# An antibody Fv against a HicA family toxin

The target was an addiction module toxin of the HicA family from Chloroflexota, or possibly one domain of it.

Target sequence: MTQKMPSLKPSEIIRALEKAGYRVVRHTGSHAILWKEGITRPIPVPVHPGELKRDLLSKIFKEAGFTEDQFLLFL

The site spanned strands bearing Arg23, Val25, Arg26, His31, Ile33, Trp35 and Pro44, and loops contributing Thr28 and the stretch from Glu37 to Pro42.

Starting Fv: VH: EVQLVESGGGLIQPGGSLRLSCAASGFTFSSKSISWVRQAPGKGLEWVSVIDTGGKPYYADSVKGRFTISRDNSKNTLYLQMSSLRAEDTAVYYCARISVADDSYWGQGTMVTVSS VL: DIQMTQSPFTLSASVGDRVTITCRASQSEFGLFNWYQQKPGKAPKLLIYATDNRASGVPSRFSGSESGTDFTLTISSLQPEDFATYYCQQFNDLPYTFGQGTKVEIK

In silico complex, binder last:
């Protein structure tokens, strides 16, 4: 069964990435910076009130190495 | 104890080929991304290449198409195959585990000299 | 590519001096910078990771910080063993890039 990607807040995206083995390693005021062992670059997640635009959400989970369906498993 | 030991350096003529090895011990090699970083005599550090845990390689523009990074997780060994070598490739080559945590480690390097 | 501008290139100082070395990244939204010390003929040694965390065994006189758009390494009281070359390095995006280095020399 294929589910549509819901609208997500930064905290929900961060929680999903944490379930996937990432951790927040730094905050820069406007971004939480996530990383896990074995990747080659960290993943910045913007931290603001409200939900992320779908294009930015798509960029984030693709940078984390997931298809949309794979990322949904961590929500 | 974490160790990274480079080997395979030497003198080679321009246009030649050379393969560097980095033997790793004291950590779970297969779970780390590992880099090659070089330093020309009297110069600064230059990142060359990294390979992730899935074996996907990444290269500095200066070496793309000439160098190939690879890993053999069964032997805990990182490789750098260098071809079409130029004088500007002359450097000490370090194998390095570079991280955002207090677990970055560097080998002592192997010297590559590209000269007629 | 993230360019790293490290200054100064050379720094002459005396034992006991406070020294500061600055790196400016061309893209300022990333805060994952490492600082390394390198002595002649040796591999670089990690001093500071993730901008402001001291590595194990590194003396407390070494510290890292952000100030506006700059990332700084500070040695609060220079010791004889601190005469070396220092490099900053960004770990935010590929290609990884290093600053040009700062050679700290005895005055």
């Amino acid at each position: 069964m294929t589910q549509k990607m819901p609208s997500l807040k930064p905290s929900e995206i961060i929680r999903a990435l944490e379930k996937a083995g990432y951790r927040v390693v730094r905050h820069t005021g406007s971004h939480a910076i996530l990383w896990k062992e074995g990747i080659t670059r960290p993943i910045p997640v913007p931290v603001h009130p409200g939900e992320l635009k779908r294009d930015l959400l798509s960029k984030i989970f693709k940078e984390a190495g997931f298809t949309e369906d794979q990322f949904l498993l961590f929500l | 104890e974490v160790q990274l030991v480079e080997s395979g350096g030497g003198l080679i003529q321009p246009g030649g080929s050379l393969r560097l090895s980095c033997a790793a011990s004291g950590f779970t090699f297969s779970s780390k991304s590992i880099s090659w970083v070089r330093q020309a005599p009297g110069k600064g550090l230059e990142w060359v290449s990294v390979i992730d845990t899935g074996g996907k390689p990444y290269y500095a523009d200066s070496v793309k198409g000439r160098f190939t990074i690879s890993r053999d997780n069964s032997k805990n060994t990182l490789y750098l195959q260098m071809s079409s070598l130029r004088a500007e490739d002359t450097a000490v080559y370090y194998c390095a585990r570079i991280s955002v945590a207090d677990d970055s480690y560097w080998g002592q390097g192997t010297m590559v000299t590209v000269s007629s | 590519d993230i360019q790293m501008t490290q200054s100064p290139f050379t720094l002459s100082a005396s034992v006991g001096d406070r020294v500061t070395i600055t790196c400016r990244a061309s893209q300022s939204e990333f805060g994952l910078f490492n600082w390394y010390q390198q002595k002649p003929g040796k591999a670089p040694k990690l001093l500071i990771y993730a901008t402001d965390n001291r590595a194990s065994g590194v003396p407390s006189r070494f510290s890292g910080s952000e100030s506006g758009t700059d990332f700084t390494l500070t040695i609060s009281s220079l010791q004889p063993e601190d005469f070396a070359t220092y490099y900053c390095q960004q770990f935010n995006d590929l290609p990884y890039t290093f600053g040009q280095g700062t050679k700290v020399e005895i005055k």

The prefixes H: and L: mark the binder's heavy and light chains, each numbered sequentially; unprefixed residues belong to the target. Each trial was compared with the parent, the best design up to that point. All structures were modeled, so every effect on binding is a prediction rather than a measurement.

## Trial 1: H:p.Ser33Tyr, L:p.Asp52Gln and L:p.Tyr96Phe

H:Ser33 lay against Gly38, L:Asp52 formed a salt bridge with Arg26, and L:Tyr96 hydrogen-bonded to the Thr40 backbone. Replacing all three was predicted to be neutral, and the parent was retained. H:Tyr33 covered Glu37 and Gly38, its backbone bonding to Glu37; L:Phe96 met Trp35 and Thr40; L:Gln52 disengaged. New contacts may have offset the lost ones.

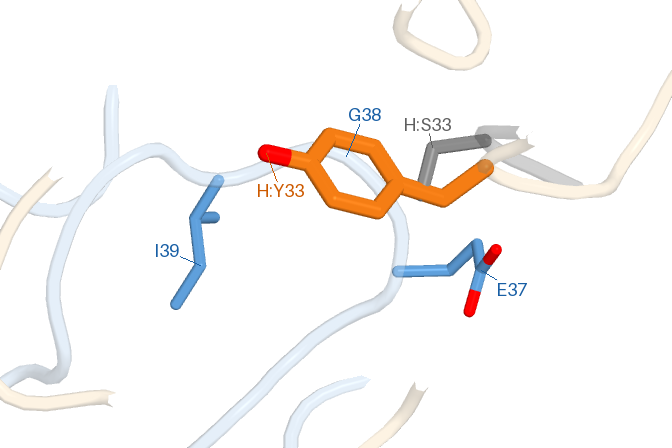
H:p.Ser33Tyr near Glu37, Gly38 and Ile39, with the old binder overlaid on the new pose (old side chain gray, new orange, target blue). The close-ups each come from a single predicted structure, whose polar contacts are dashed; a bond that most other predictions lack is treated as absent in the text.

## Trial 2: H:p.Ile98Phe and L:p.Phe30Asn

H:Ile98, in CDR-H3, had no stable target contact, while L:Phe30, in CDR-L1, rested on Pro44. The pair gave a predicted gain and was carried forward. H:Phe98 grazed Trp35, L:Asn30 brushed Thr28, Ile33 and Pro44, and H:Ser33 gained a hydrogen bond to the Gly38 backbone. These light contacts did not clearly explain the gain.

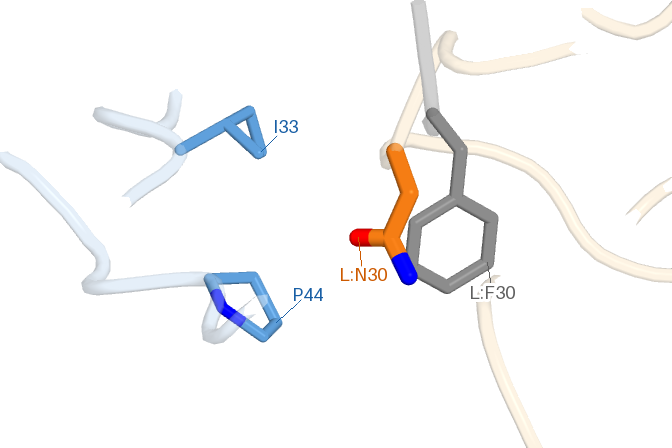
L:p.Phe30Asn beside Ile33 and Pro44.

## Trial 3: H:p.Tyr58Phe

H:Tyr58, in CDR-H2, only skimmed Thr40. Removing its hydroxyl was neutral in silico and was not kept. H:Phe58 packed against Thr40, suggesting that the ring sufficed.

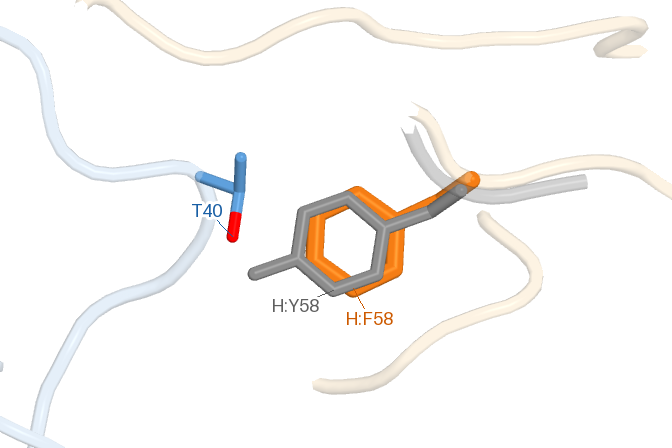
H:p.Tyr58Phe next to Thr40.

## Trial 4: L:p.Ala50Phe and L:p.Asp93Tyr

The L:Ala50 backbone hydrogen-bonded to Arg26, and L:Asp93 paired with Arg41. Introducing both aromatics caused a large predicted loss. No reliable pose emerged, so crowding by either ring remained conjecture.

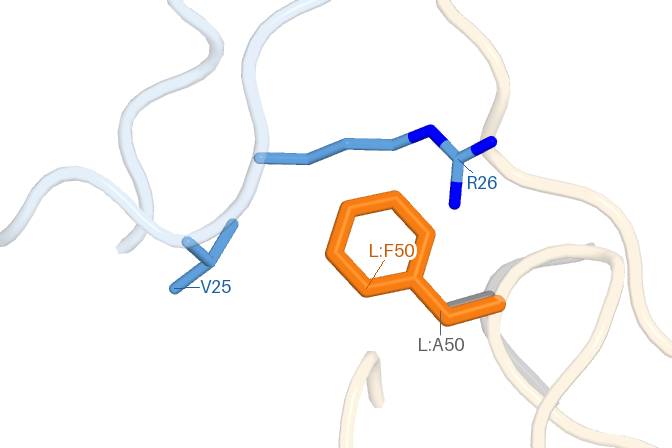
L:p.Ala50Phe with Val25 and Arg26.

## Trial 5: H:p.Thr53Leu, H:p.Tyr58Gln and L:p.Asp52Asn

H:Thr53 sat on Gly38, H:Tyr58 grazed Thr40, and L:Asp52 was salt-bridged to Arg26. The variant underperformed in silico. H:Leu53 still met Gly38, but H:Gln58 and L:Asn52 held no persistent contacts. Losing the ring and the charge together may have mattered, although neither effect was isolated.

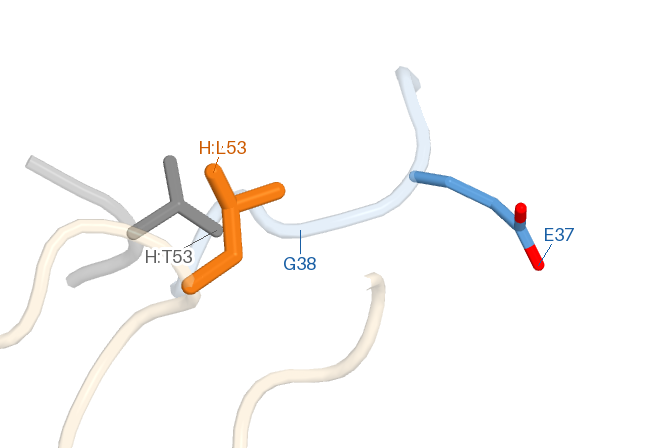
H:p.Thr53Leu near Glu37 and Gly38.

## Trial 6: L:p.Thr51Val and L:p.Asp52Ala

Both CDR-L2 residues engaged Arg26, L:Thr51 by packing and L:Asp52 by charge. Predicted binding was essentially unchanged, and the parent stood. L:Val51 preserved the packing, whereas L:Ala52 lost contact. New hydrogen bonds, including one from the L:Glu29 backbone to Arg26, may have compensated for the salt bridge.

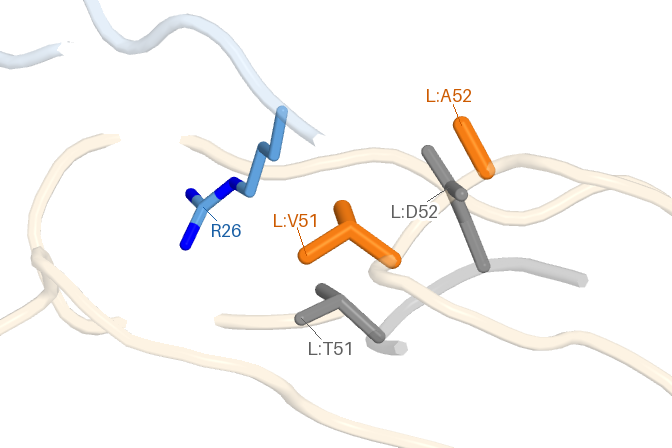
L:p.Thr51Val and L:p.Asp52Ala around Arg26.

## Trial 7: L:p.Asp93Leu

This CDR-L3 mutation removed the charge that paired with Arg41. It was predicted to be neutral and was set aside. L:Leu93 scarcely reached Arg41, but the L:Asn92 backbone now bonded to it. The salt bridge appeared replaceable, as those exposed to water often are.

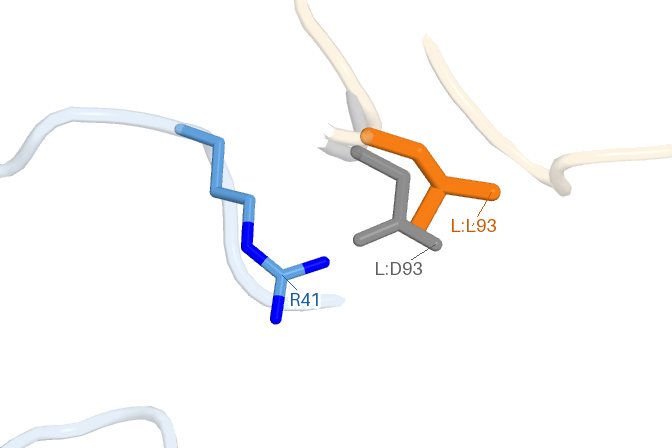
L:p.Asp93Leu beside Arg41.

## Trial 8: H:p.Lys32Leu and L:p.Asp93Met

H:Lys32 formed a salt bridge with Glu37, as L:Asp93 did with Arg41. Removing both charges brought neither a predicted gain nor a loss, so the parent remained. H:Leu32 leaned on Glu37, L:Met93 brushed Arg41, and H:Ser31 gained a main-chain bond with Gly38. Neither ion pair seemed essential.

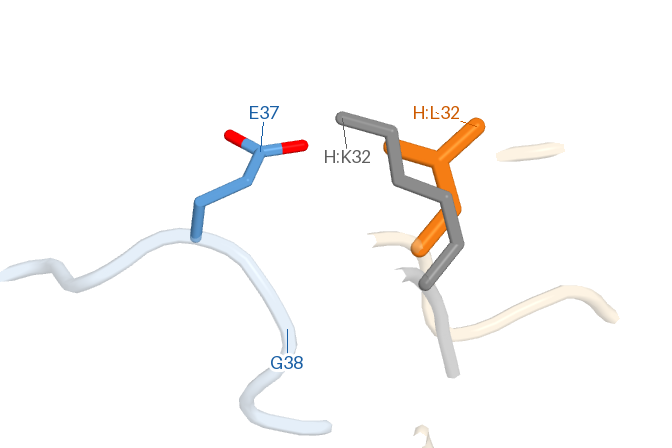
H:p.Lys32Leu with Glu37 and Gly38.

## Trial 9: H:p.Val100Pro

H:Val100, in CDR-H3, packed against the hydrophobic Val25 and Trp35. Proline was predicted to improve binding, and the variant became the parent. The pose shifted: H:Pro100 lay on Trp35, the H:Ala101 backbone bonded to Arg23, and H:Ser33 switched its hydrogen bonding from Gly38 to Glu37, which lost its salt bridge with H:Lys32. Proline restricts the backbone and stacks well on aromatic rings, so it plausibly settled the loop against the tryptophan.

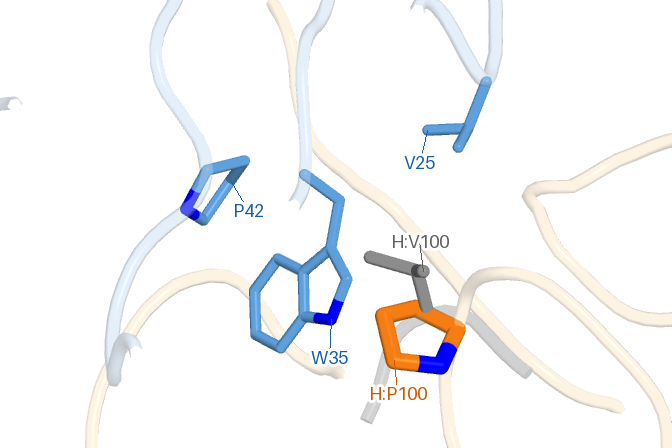
H:p.Val100Pro among Val25, Trp35 and Pro42.

## Trial 10: H:p.Ser33Asp, L:p.Leu94Ile and L:p.Tyr96Arg

H:Ser33 bonded to Glu37 through both backbone and side chain. L:Leu94 and L:Tyr96 packed against Thr40, the tyrosine also bonding to its backbone. The combination outperformed the parent in silico and replaced it.

L:Arg96 hydrogen-bonded to the backbones of Ile39 and Thr40, L:Ile94 stayed on Thr40, and L:Leu32 reached Trp35. H:Asp33 kept the backbone bond but placed a like charge near Glu37. Arginine suits exposed loop carbonyls, which may have outweighed that repulsion, but the individual contributions were unresolved.

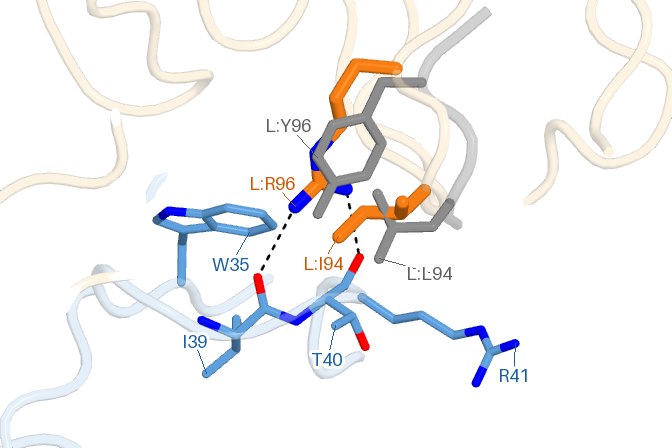
L:p.Tyr96Arg and L:p.Leu94Ile with Trp35, Ile39, Thr40 and Arg41.

## Trial 11: H:p.Ser31Asp, H:p.Pro100Lys and L:p.Asn92His

H:Ser31 grazed Glu37, H:Pro100 rested on Trp35, and L:Asn92 skimmed Thr40, Arg41 and Pro42. The mutations were predicted to impair binding severely, and the complex could not be placed with confidence. A flexible, charged lysine may have fitted the hydrophobic patch poorly, though another acid near Glu37 could also have contributed.

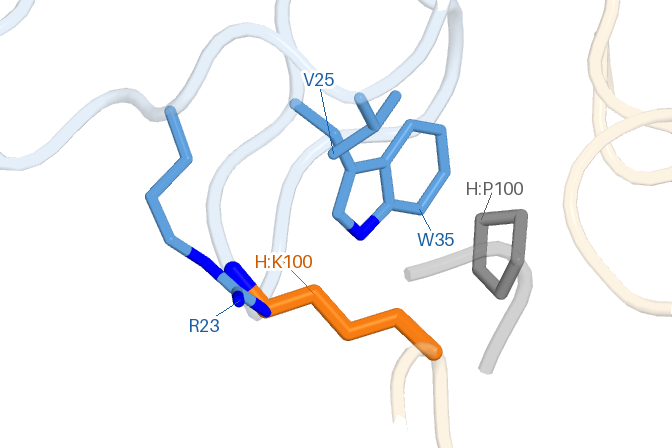
H:p.Pro100Lys overlaid on the parent's pose, with Arg23, Val25 and Trp35.

## Trial 12: L:p.Leu32Asn

L:Leu32, in CDR-L1, nestled among Val25, Arg26, Ile33, Trp35 and Pro42. This single mutation produced a large predicted loss. L:Asn32 traded that packing for a hydrogen bond to Arg26, and L:Asn30 left His31, Ile33 and Pro44. Because asparagine is close to leucine in size, the likely cause was polarity: an amide is a poor partner for a largely nonpolar surface.

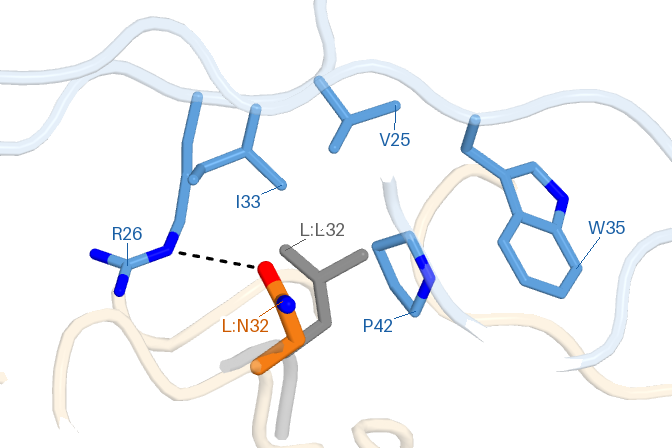
L:p.Leu32Asn amid Val25, Arg26, Ile33, Trp35 and Pro42.

## Trial 13: H:p.Ala101Ser, L:p.Phe91Ser and L:p.Arg96Pro

H:Ala101 touched Trp35 and bonded to Arg23, L:Phe91 brushed Trp35, Thr40 and Pro42, and L:Arg96 held the Ile39 and Thr40 backbones. The set was predicted to be strongly deleterious. Both serines made only faint contacts, L:Pro96 made no lasting one, and L:Leu32 slipped off Trp35. Thinner packing around Trp35 and proline's inability to donate hydrogen bonds were both plausible causes.

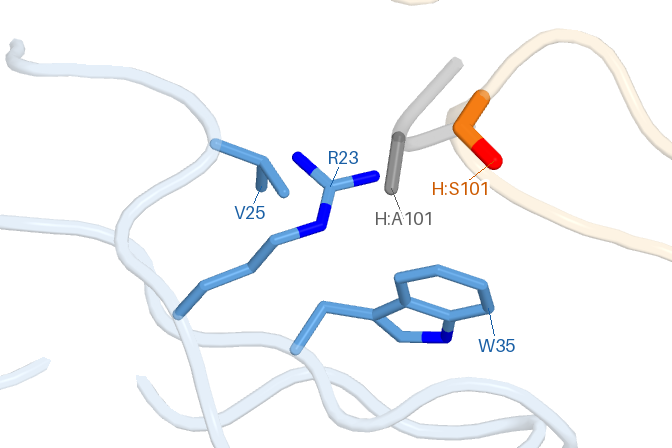
H:p.Ala101Ser near Arg23, Val25 and Trp35.

## Trial 14: L:p.Phe91Trp

L:Phe91 lightly touched Trp35, Thr40 and Pro42. Enlarging its ring left predicted binding about level, and the mutation was not adopted. L:Trp91 packed against Trp35 while L:Leu32 lost that contact, so one interaction apparently replaced another.

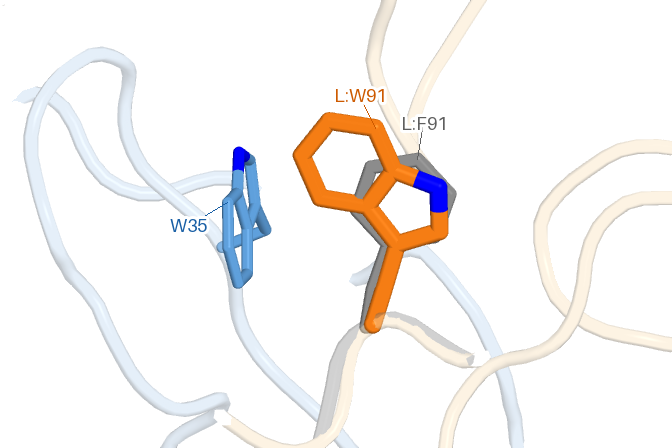
L:p.Phe91Trp against Trp35.

## Trial 15: H:p.Lys32Tyr and H:p.Ala101Leu

H:Lys32 lay against Glu37, while H:Ala101 contacted Trp35 and bonded to Arg23. The variant matched the parent in silico without displacing it. H:Tyr32 stayed on Glu37, and H:Leu101 exchanged the alanine's contacts for packing on Val25, seemingly an even trade.

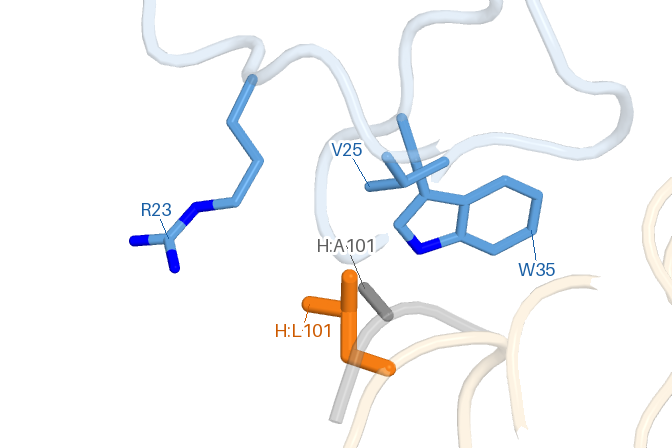
H:p.Ala101Leu with Arg23, Val25 and Trp35.

## Trial 16: H:p.Ala101Trp and L:p.Asn30Met

H:Ala101 engaged Arg23 and Trp35, and L:Asn30 now rested on His31, Ile33 and Pro44. The larger side chains were predicted to impair binding. H:Trp101 covered Arg23, Val25 and Trp35 without the backbone bond, and L:Met30 met Ile33, Pro42 and Pro44. Packing remained extensive, so the contacts did not readily explain the loss.

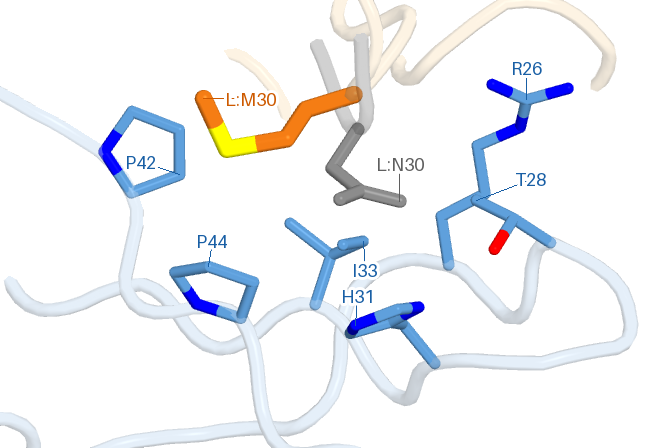
L:p.Asn30Met with Arg26, Thr28, His31, Ile33, Pro42 and Pro44.

## The resulting design

The best design came from trial 10 and carried H:p.Ser33Asp, H:p.Ile98Phe, H:p.Val100Pro, L:p.Phe30Asn, L:p.Leu94Ile and L:p.Tyr96Arg. It far outperformed the starting Fv in silico, with a moderately confident interface.

Final Fv: VH: EVQLVESGGGLIQPGGSLRLSCAASGFTFSSKDISWVRQAPGKGLEWVSVIDTGGKPYYADSVKGRFTISRDNSKNTLYLQMSSLRAEDTAVYYCARFSPADDSYWGQGTMVTVSS VL: DIQMTQSPFTLSASVGDRVTITCRASQSENGLFNWYQQKPGKAPKLLIYATDNRASGVPSRFSGSESGTDFTLTISSLQPEDFATYYCQQFNDIPRTFGQGTKVEIK

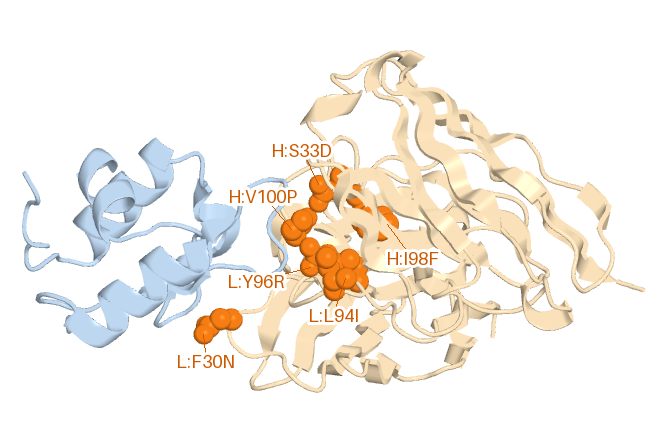
The final complex, with the target pale blue, the binder pale orange and side chains differing from the start as orange spheres.

## What the target wants from a binder

The predictions favored nonpolar cover for the patch formed by Val25, Ile33, Trp35 and Pro42. Leucine at L:32 and proline at H:100 had the clearest support, each from a single mutation. At L:91, either phenylalanine or tryptophan served.

Along the Glu37 to Thr40 loop, the favored design used backbone hydrogen bonds, involving the main chain of H:33 and an arginine side chain at L:96, with isoleucine at L:94 and a ring at H:58 against Thr40. Arg26 was held by the L:Gly31 backbone, L:Thr51 and the framework residue L:Glu66. The salt bridges from H:32, L:52 and L:93 appeared dispensable.

Above all, the predictions disfavored a polar replacement for L:Leu32. Less certainly, because they came with other mutations, they argued against lysine at H:100, serine at L:91, proline at L:96, and bulky aromatics at L:50 or H:101.